Nanobody variants against a Lachnoanaerobaculum phage tail protein

Target, the Lachnoanaerobaculum phage tail protein (possibly a single domain of it): MRDRIYIAELGDTWDSISFKIYEDEFRIELLMNANKDLMHIFVFGGGERVKIPELHEDVSSSLPDWRK

Starting nanobody, numbered sequentially along the chain like the target: QVQLVESGGGLVQPGGRLRLSCAASGFITGILLMQWYRQSPGTERELVAAILMLSGRTDYGDSVKGRFTISRDNAKTTVYLEMNSLKPEDTATYYCSALSPAGRYWGRGTQVTVSS

Modelled complex:
Amino acid sequence: MRDRIYIAELGDTWDSISFKIYEDEFRIELLMNANKDLMHIFVFGGGERVKIPELHEDVSSSLPDWRK
Amino acid sequence: QVQLVESGGGLVQPGGRLRLSCAASGFITGILLMQWYRQSPGTERELVAAILMLSGRTDYGDSVKGRFTISRDNAKTTVYLEMNSLKPEDTATYYCSALSPAGRYWGRGTQVTVSS
């Protein structure tokens, strides 16, 4: 399995990227853990290569899925 | 470093109300997400509510939706959980959590007991 790459846009934040990719702005921990070299960023400047891990969850939930 | 201190727990009757507080100190400008979890003995920790610190967007677990409200103060130093229509099954230790680029931080928890 391979992570997708999302090229950040000027003004992106971790929660905006989470929403664009997963339609759920609450998956920022998943994104940040996959992109430790970018974790210092609060607002993206544009062009950063953001790894997009696949959602591998045994239980689909209508709730926010709060990955630990 | 971030320190989290919960308060407001206690004993309350079914149908009652409580307001929990989580005061954050230290490097709070880096906090992206604050959450309330709860845990009863013999169970796994359950996510209760979350708030994104930049946007103010909130979300809730199904079992508490419509009864609990997460909010924050204007300075974004304190997060609240207003708990209404409390039930015996809400009895748990409630933990505050903060997520920042430096990692995830936890408070020590506050006990909420709902009993007749």

Every structure and effect described here is a computed prediction, and none rests on a binding measurement.

1. What happens when the starting nanobody receives T29V, S55K and L99K? Result: Predicted affinity decreases, and the variant cannot be placed reliably on the target. In the parent, T29 and S55 only graze target F42 and D15, respectively, while L99 in CDR3 packs against target I28 and E29. Putting a charge beside the target's nonpolar I28 may be costly, but the three mutations are not tested separately. The starting design remains the parent.

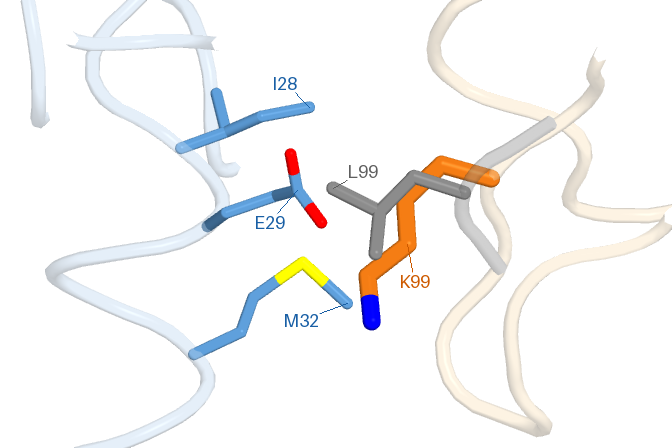
Binder mutation L99K near target I28, E29 and M32, with the old side chain in gray, the new one in orange and target residues in blue. These views use one predicted model apiece and draw its polar contacts as dashes; the text counts only contacts that most of the models share.

2. How do G30Y, L32I and T58K affect the design? Result: Predicted affinity is essentially unchanged. In CDR1, Y30 rests on target F42, which the glycine only brushed, and I32 keeps the leucine's contacts with target M32 and F42 while adding target I28. Binder position 58 stays at the fringe of target F26, and binder P101 trades target M39 for H40. The added contacts bring no net benefit, and the parent is kept.

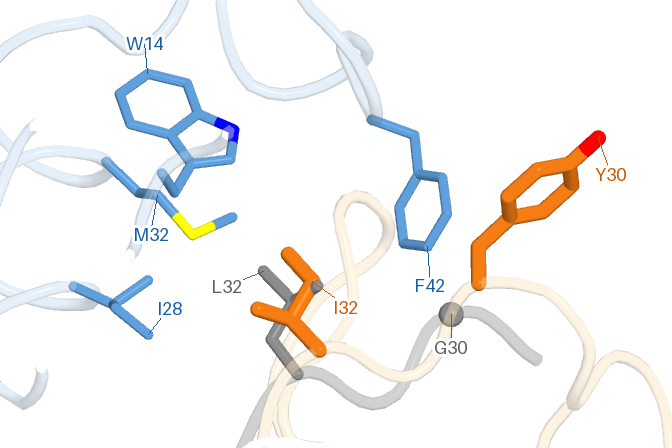
Binder mutations L32I and G30Y beside target W14, I28, M32 and F42.

3. What follows from exchanging two arginines for lysines, R57K and R104K? Result: The pair is expected to enhance affinity. Both salt bridges survive, from K57 in CDR2 to target E25 and from K104 in CDR3 to target E29, and K104 now also packs against that glutamate. The pose shifts, bringing binder L99 onto target M32 and taking binder P101 off target M39. Lysine's smaller charged end may allow a better fit, though neither mutation can be credited alone. This variant becomes the parent.

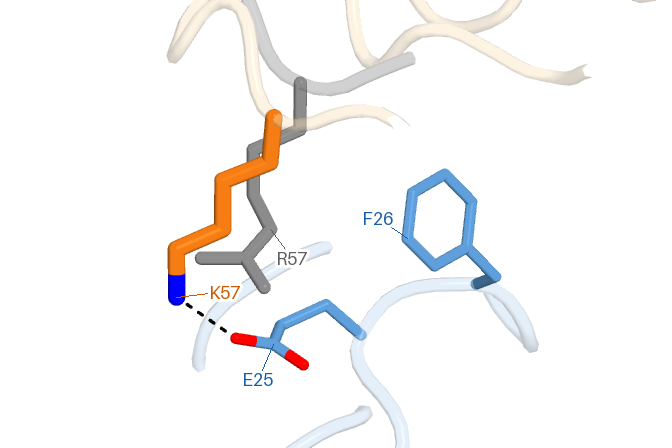
Binder mutation R57K with target E25 and F26.

4. What is the effect of combining D59L, P101Y and G103L? Result: Predicted affinity falls. Binder L59 retains the aspartate's contact with target F26 and adds target W66, while Y101 retains the proline's contact with target F42 and adds target H40. Binder position 103 has no lasting contact as either glycine or leucine. These contacts do not explain the decline, and the mutations are dropped.

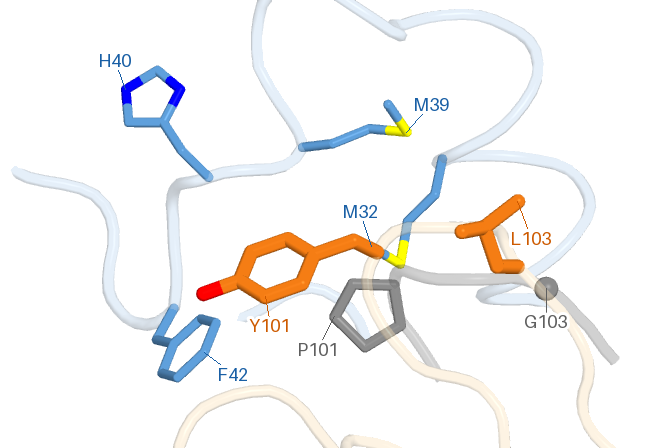
Binder mutations P101Y and G103L near target M32, M39, H40 and F42.

5. What does L52Y do on its own? Result: Predicted affinity falls sharply, and no dependable binding pose emerges. In the parent, this CDR2 leucine lies against target D15, E25 and F26. Tyrosine is longer and carries a rigid ring with a polar tip, so a likely reading is that the site lacks room for it. The parent keeps L52.

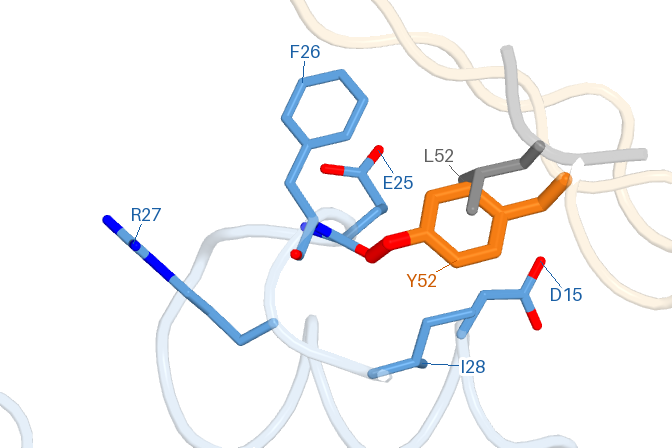
Binder mutation L52Y among target D15, E25, F26, R27 and I28.

6. How does the nanobody respond to L33Y with L54I? Result: A large decrease in affinity is predicted, and the model no longer settles on a complex. The parent's L33, in CDR1, packs against target F26 and I28, whereas its L54 only skims target D15. Crowding by the tyrosine is a plausible cause, but a contribution from L54I cannot be excluded. Neither mutation is retained.

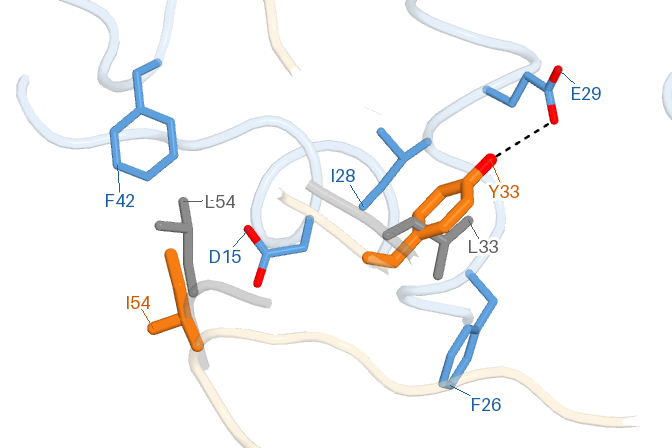
Binder mutations L33Y and L54I with target D15, F26, I28, E29 and F42.

7. What comes of G30S, P101L and A102S together? Result: Predicted affinity rises. Binder L101 extends from target F42, the proline's partner, to target M39 and I41. Binder S30 packs against target F42, which the glycine hardly reached, and a shift in pose brings binder L54 onto the same ring. Position 102 makes no persistent contact before or after. Better coverage of this hydrophobic patch probably accounts for the gain, although the individual shares are unknown. All three mutations pass into the new parent.

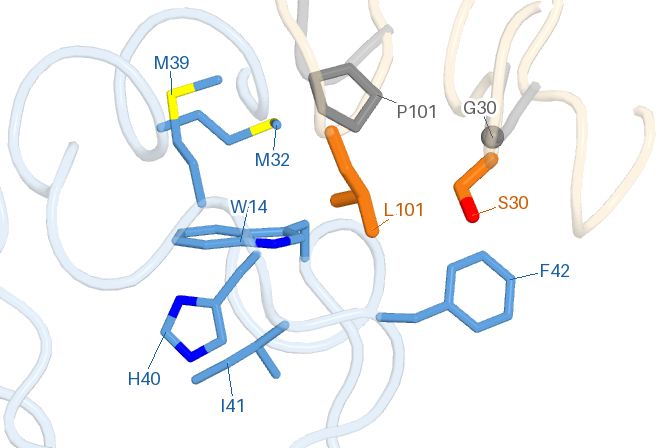
Binder mutations P101L and G30S near target W14, M32, M39, H40, I41 and F42.

8. Where do T58E, D59E and L101F take the design? Result: This combination is expected to reduce affinity. Binder E58 stays as marginal to target F26 as the threonine was. E59 still packs on F26 but comes close to target D24, whose negative charge may repel it. Binder F101 adds target W14, M32 and H40 to the leucine's partners, yet binder L54 loses target F42. Either the charge or the rearranged packing could be responsible, and the parent stands.

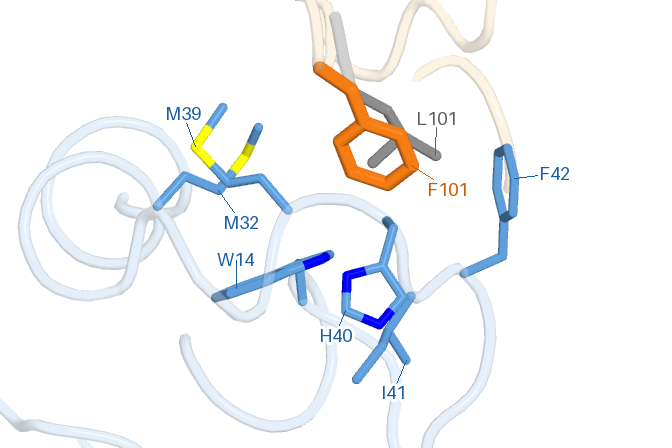
Binder mutation L101F with target W14, M32, M39, H40, I41 and F42.

9. What happens with L52F and G103K? Result: Predicted affinity drops steeply, leaving the binding pose uncertain. In the parent, L52 sits against target E25 and F26, and G103 just brushes target M39. The outcome resembles that of L52Y, which suggests that the ring is a problem even without a hydroxyl, though G103K may also contribute. The variant is set aside.

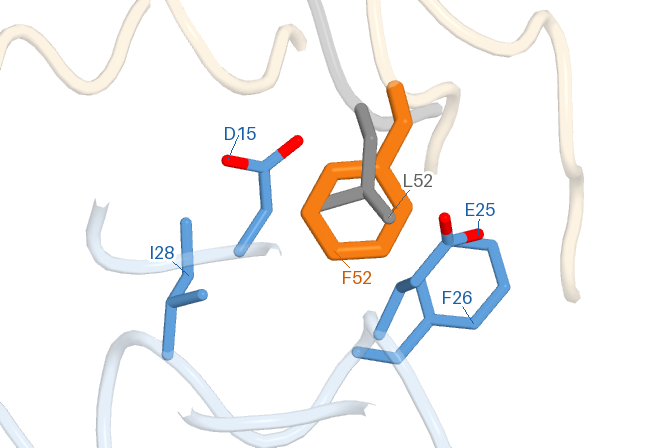
Binder mutation L52F beside target D15, E25, F26 and I28.

10. What does the single mutation G103W do? Result: It is expected to reduce affinity greatly. The CDR3 glycine lies at the edge of target M39, but the tryptophan finds no stable partner, and binder L99 loses its contact with target M32. Glycine permits backbone shapes that other residues disfavor, so replacing it may distort the loop. That would also fit the variants containing G103L and G103K. The parent retains G103.

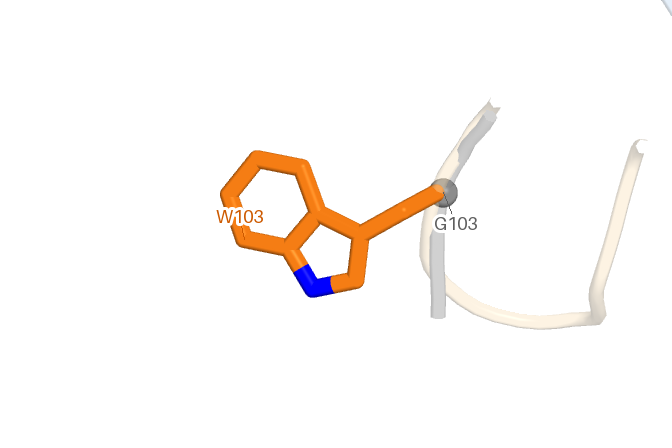
Binder mutation G103W, with the old binder overlaid on the new pose and no target residue near enough to draw.

11. How does L101F fare by itself? Result: Predicted affinity decreases. The phenylalanine keeps the leucine's contacts with target M39, I41 and F42 and adds target M32 and H40, but binder S30 and L54 both lose target F42. The larger ring appears to gain its contacts at the expense of other binder residues. This mutation could therefore explain the decline in variant 8 without help from the glutamates. L101 stays.

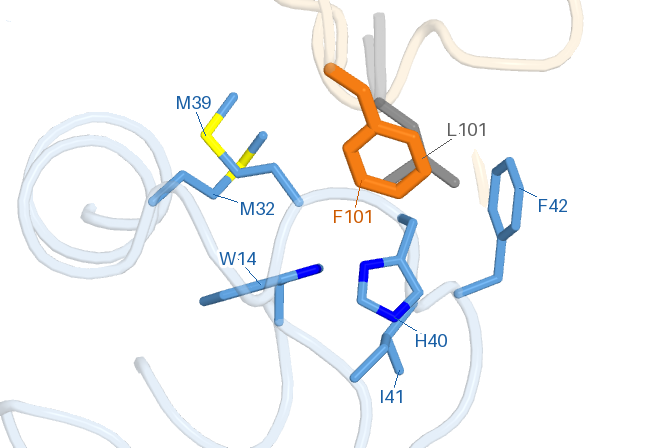
Binder mutation L101F against target W14, M32, M39, H40, I41 and F42.

12. What is the effect of adding a negative charge to CDR3 with S100D? Result: Predicted affinity holds about level, although the pose moves. Serine and aspartate alike make only glancing contact with target M32 and M39. The side chain seems too peripheral for its charge to matter much, and the parent is unchanged.

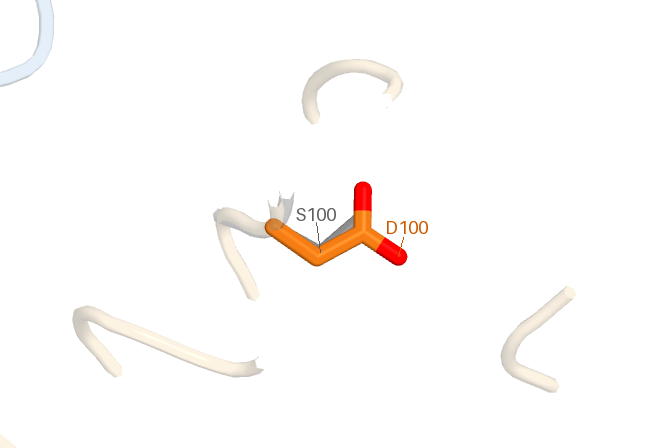
Binder mutation S100D, with no target residue within drawing range.

13. What follows from I28T in the nanobody's CDR1? Result: Predicted affinity increases. Neither the isoleucine nor the threonine is in regular contact with the target, so the contacts offer no explanation. A smaller side chain might influence how the loop sits, but that is conjecture. This variant takes over as the parent.

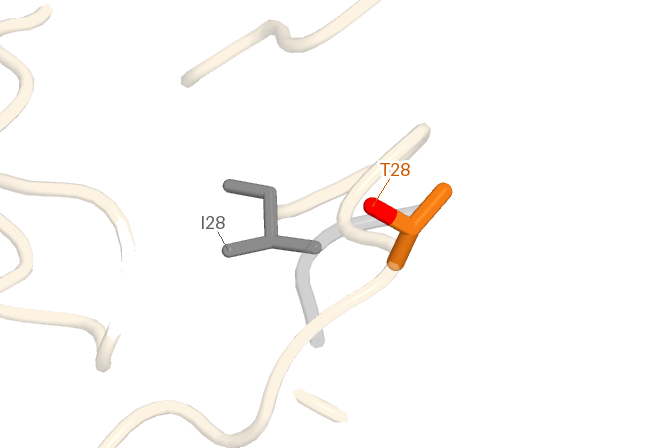
Binder mutation I28T, with the old binder superimposed on the new pose and no target residue close enough to show.

14. How does the design respond to L52E? Result: A steep fall in affinity is predicted, with no trustworthy pose. The mutation removes a leucine that packs against target E25 and F26 and introduces a negative charge near target E25 and D15. Repulsion and lost nonpolar packing are both likely. Taken with the aromatic substitutions, this suggests that the site selects for both shape and hydrophobicity. L52 is kept.

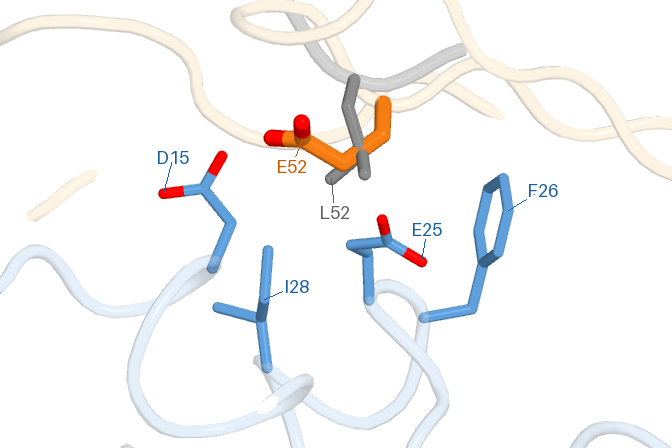
Binder mutation L52E near target D15, E25, F26 and I28.

15. What happens when L32M accompanies L52F? Result: Predicted affinity decreases sharply, and the complex cannot be modelled with confidence. The parent's L32 nestles among target W14, I28, M32 and F42, while its L52 covers target E25 and F26. Since every other variant altered at position 52 also suffers a large predicted loss, this one says little about methionine at binder position 32. Both mutations are discarded.

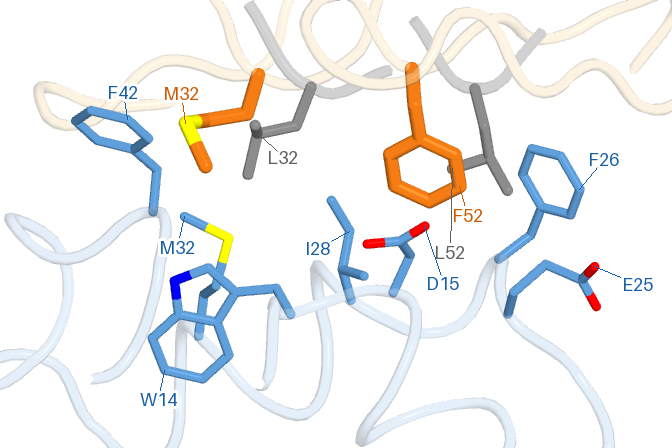
Binder mutations L52F and L32M with target W14, D15, E25, F26, I28, M32 and F42.

16. What comes of replacing three leucines through L32F, L33F and L99G? Result: The set is expected to reduce affinity severely, and no clear pose remains. In the parent, all three converge on target I28, with L32 also meeting target W14, M32 and F42, L33 meeting target F26, and L99 meeting target E29 and M32. The rings may overcrowd this cluster while the glycine leaves a gap, but their effects cannot be separated. The parent carries on.

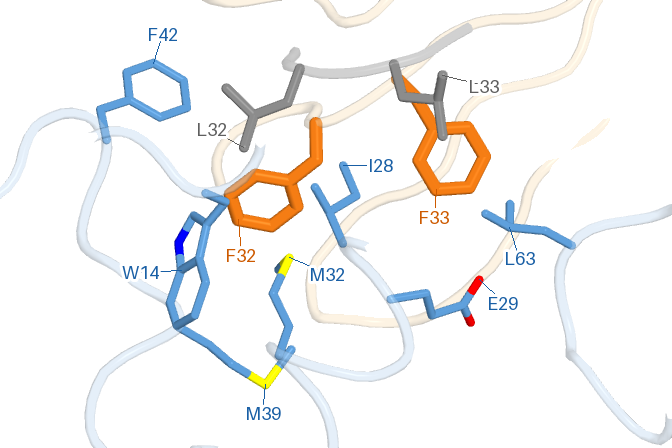
Binder mutations L32F and L33F among target W14, I28, E29, M32, M39, F42 and L63.

17. How do T28V and S100T affect the nanobody? Result: Predicted affinity shows little change. Binder position 28 still lacks a lasting contact, and T100 only grazes target M32 and M39, as the serine did. Binder S30 loses target F42 and binder L101 loses target I41, with no evident net cost. Valine is close to threonine in size, so the hydroxyl at binder position 28 may not be essential. The parent is retained.

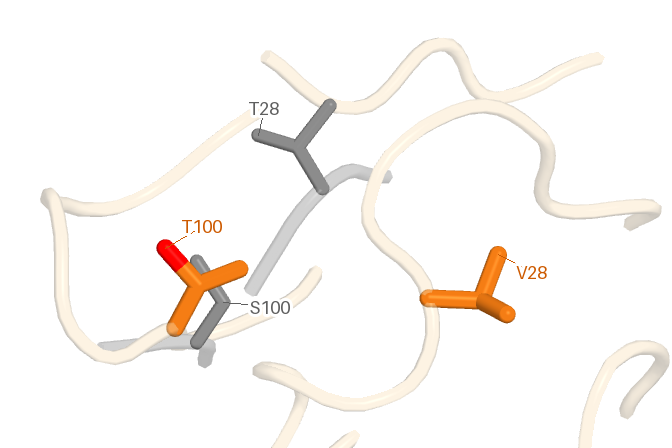
Binder mutations S100T and T28V, with no target residue near enough to appear.

18. What is the outcome of pairing L33F with D59M? Result: Predicted affinity falls a long way, and the nanobody's placement becomes unreliable. Both original residues pack against target F26, and L33 also touches target I28. As in variants 6 and 16, an aromatic ring at binder position 33 accompanies a large predicted loss. Crowding is a reasonable inference, though that change is never tested alone and D59M may share the blame. The parent stays as it is.

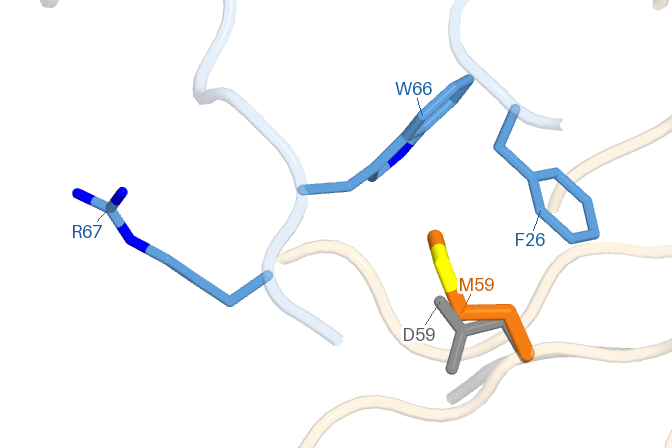
Binder mutation D59M beside target F26, W66 and R67.

The best design overall is variant 13, which carries I28T, G30S, R57K, P101L, A102S and R104K. Its interface is modelled with confidence, and its predicted affinity is far above that of the starting nanobody.

Final sequence: QVQLVESGGGLVQPGGRLRLSCAASGFTTSILLMQWYRQSPGTERELVAAILMLSGKTDYGDSVKGRFTISRDNAKTTVYLEMNSLKPEDTATYYCSALSLSGKYWGRGTQVTVSS

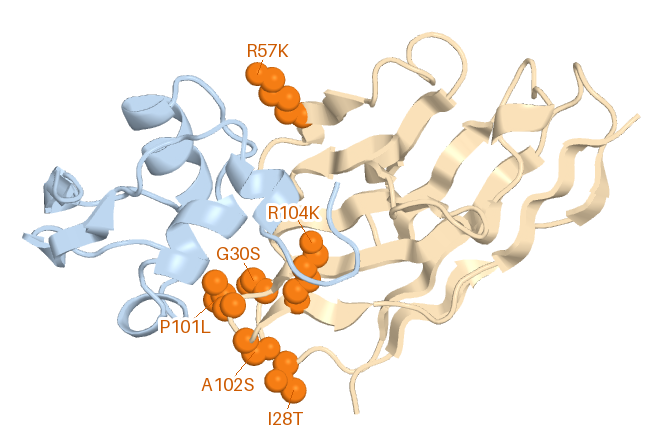
The whole final complex, with the target in pale blue, the binder in pale orange and the side chains that differ from the start as orange spheres.

What does this target want from a binder? The predictions favor medium-sized aliphatic side chains on its hydrophobic surface. Binder L32, L33 and L99 gather around target I28 and between them reach target W14, F26, E29, M32 and F42. Binder L52 lies against target E25 and F26, with binder A50 and D59 also touching F26. Binder L101 covers the target loop at H40, I41 and F42, and binder S30 and L54 join it on F42. Alongside this packing, the predictions favor positive charges facing target E25 and E29, with lysines at binder positions 57 and 104 preferred as a pair over arginines.

The clearest changes to avoid, each predicted to reduce affinity by itself, are tyrosine or glutamate at binder position 52, phenylalanine at 101 and tryptophan in place of G103. Aromatic rings at binder position 33 and replacements for L99 or D59 are also suspect, although that evidence comes only from combined mutations. Binder position 100 appears tolerant of small side chains, and position 28 favors threonine over isoleucine for reasons the contacts do not reveal. Overall, the predictions favor leucine-sized packing that leaves neighboring contacts intact over larger rings that touch more of the target.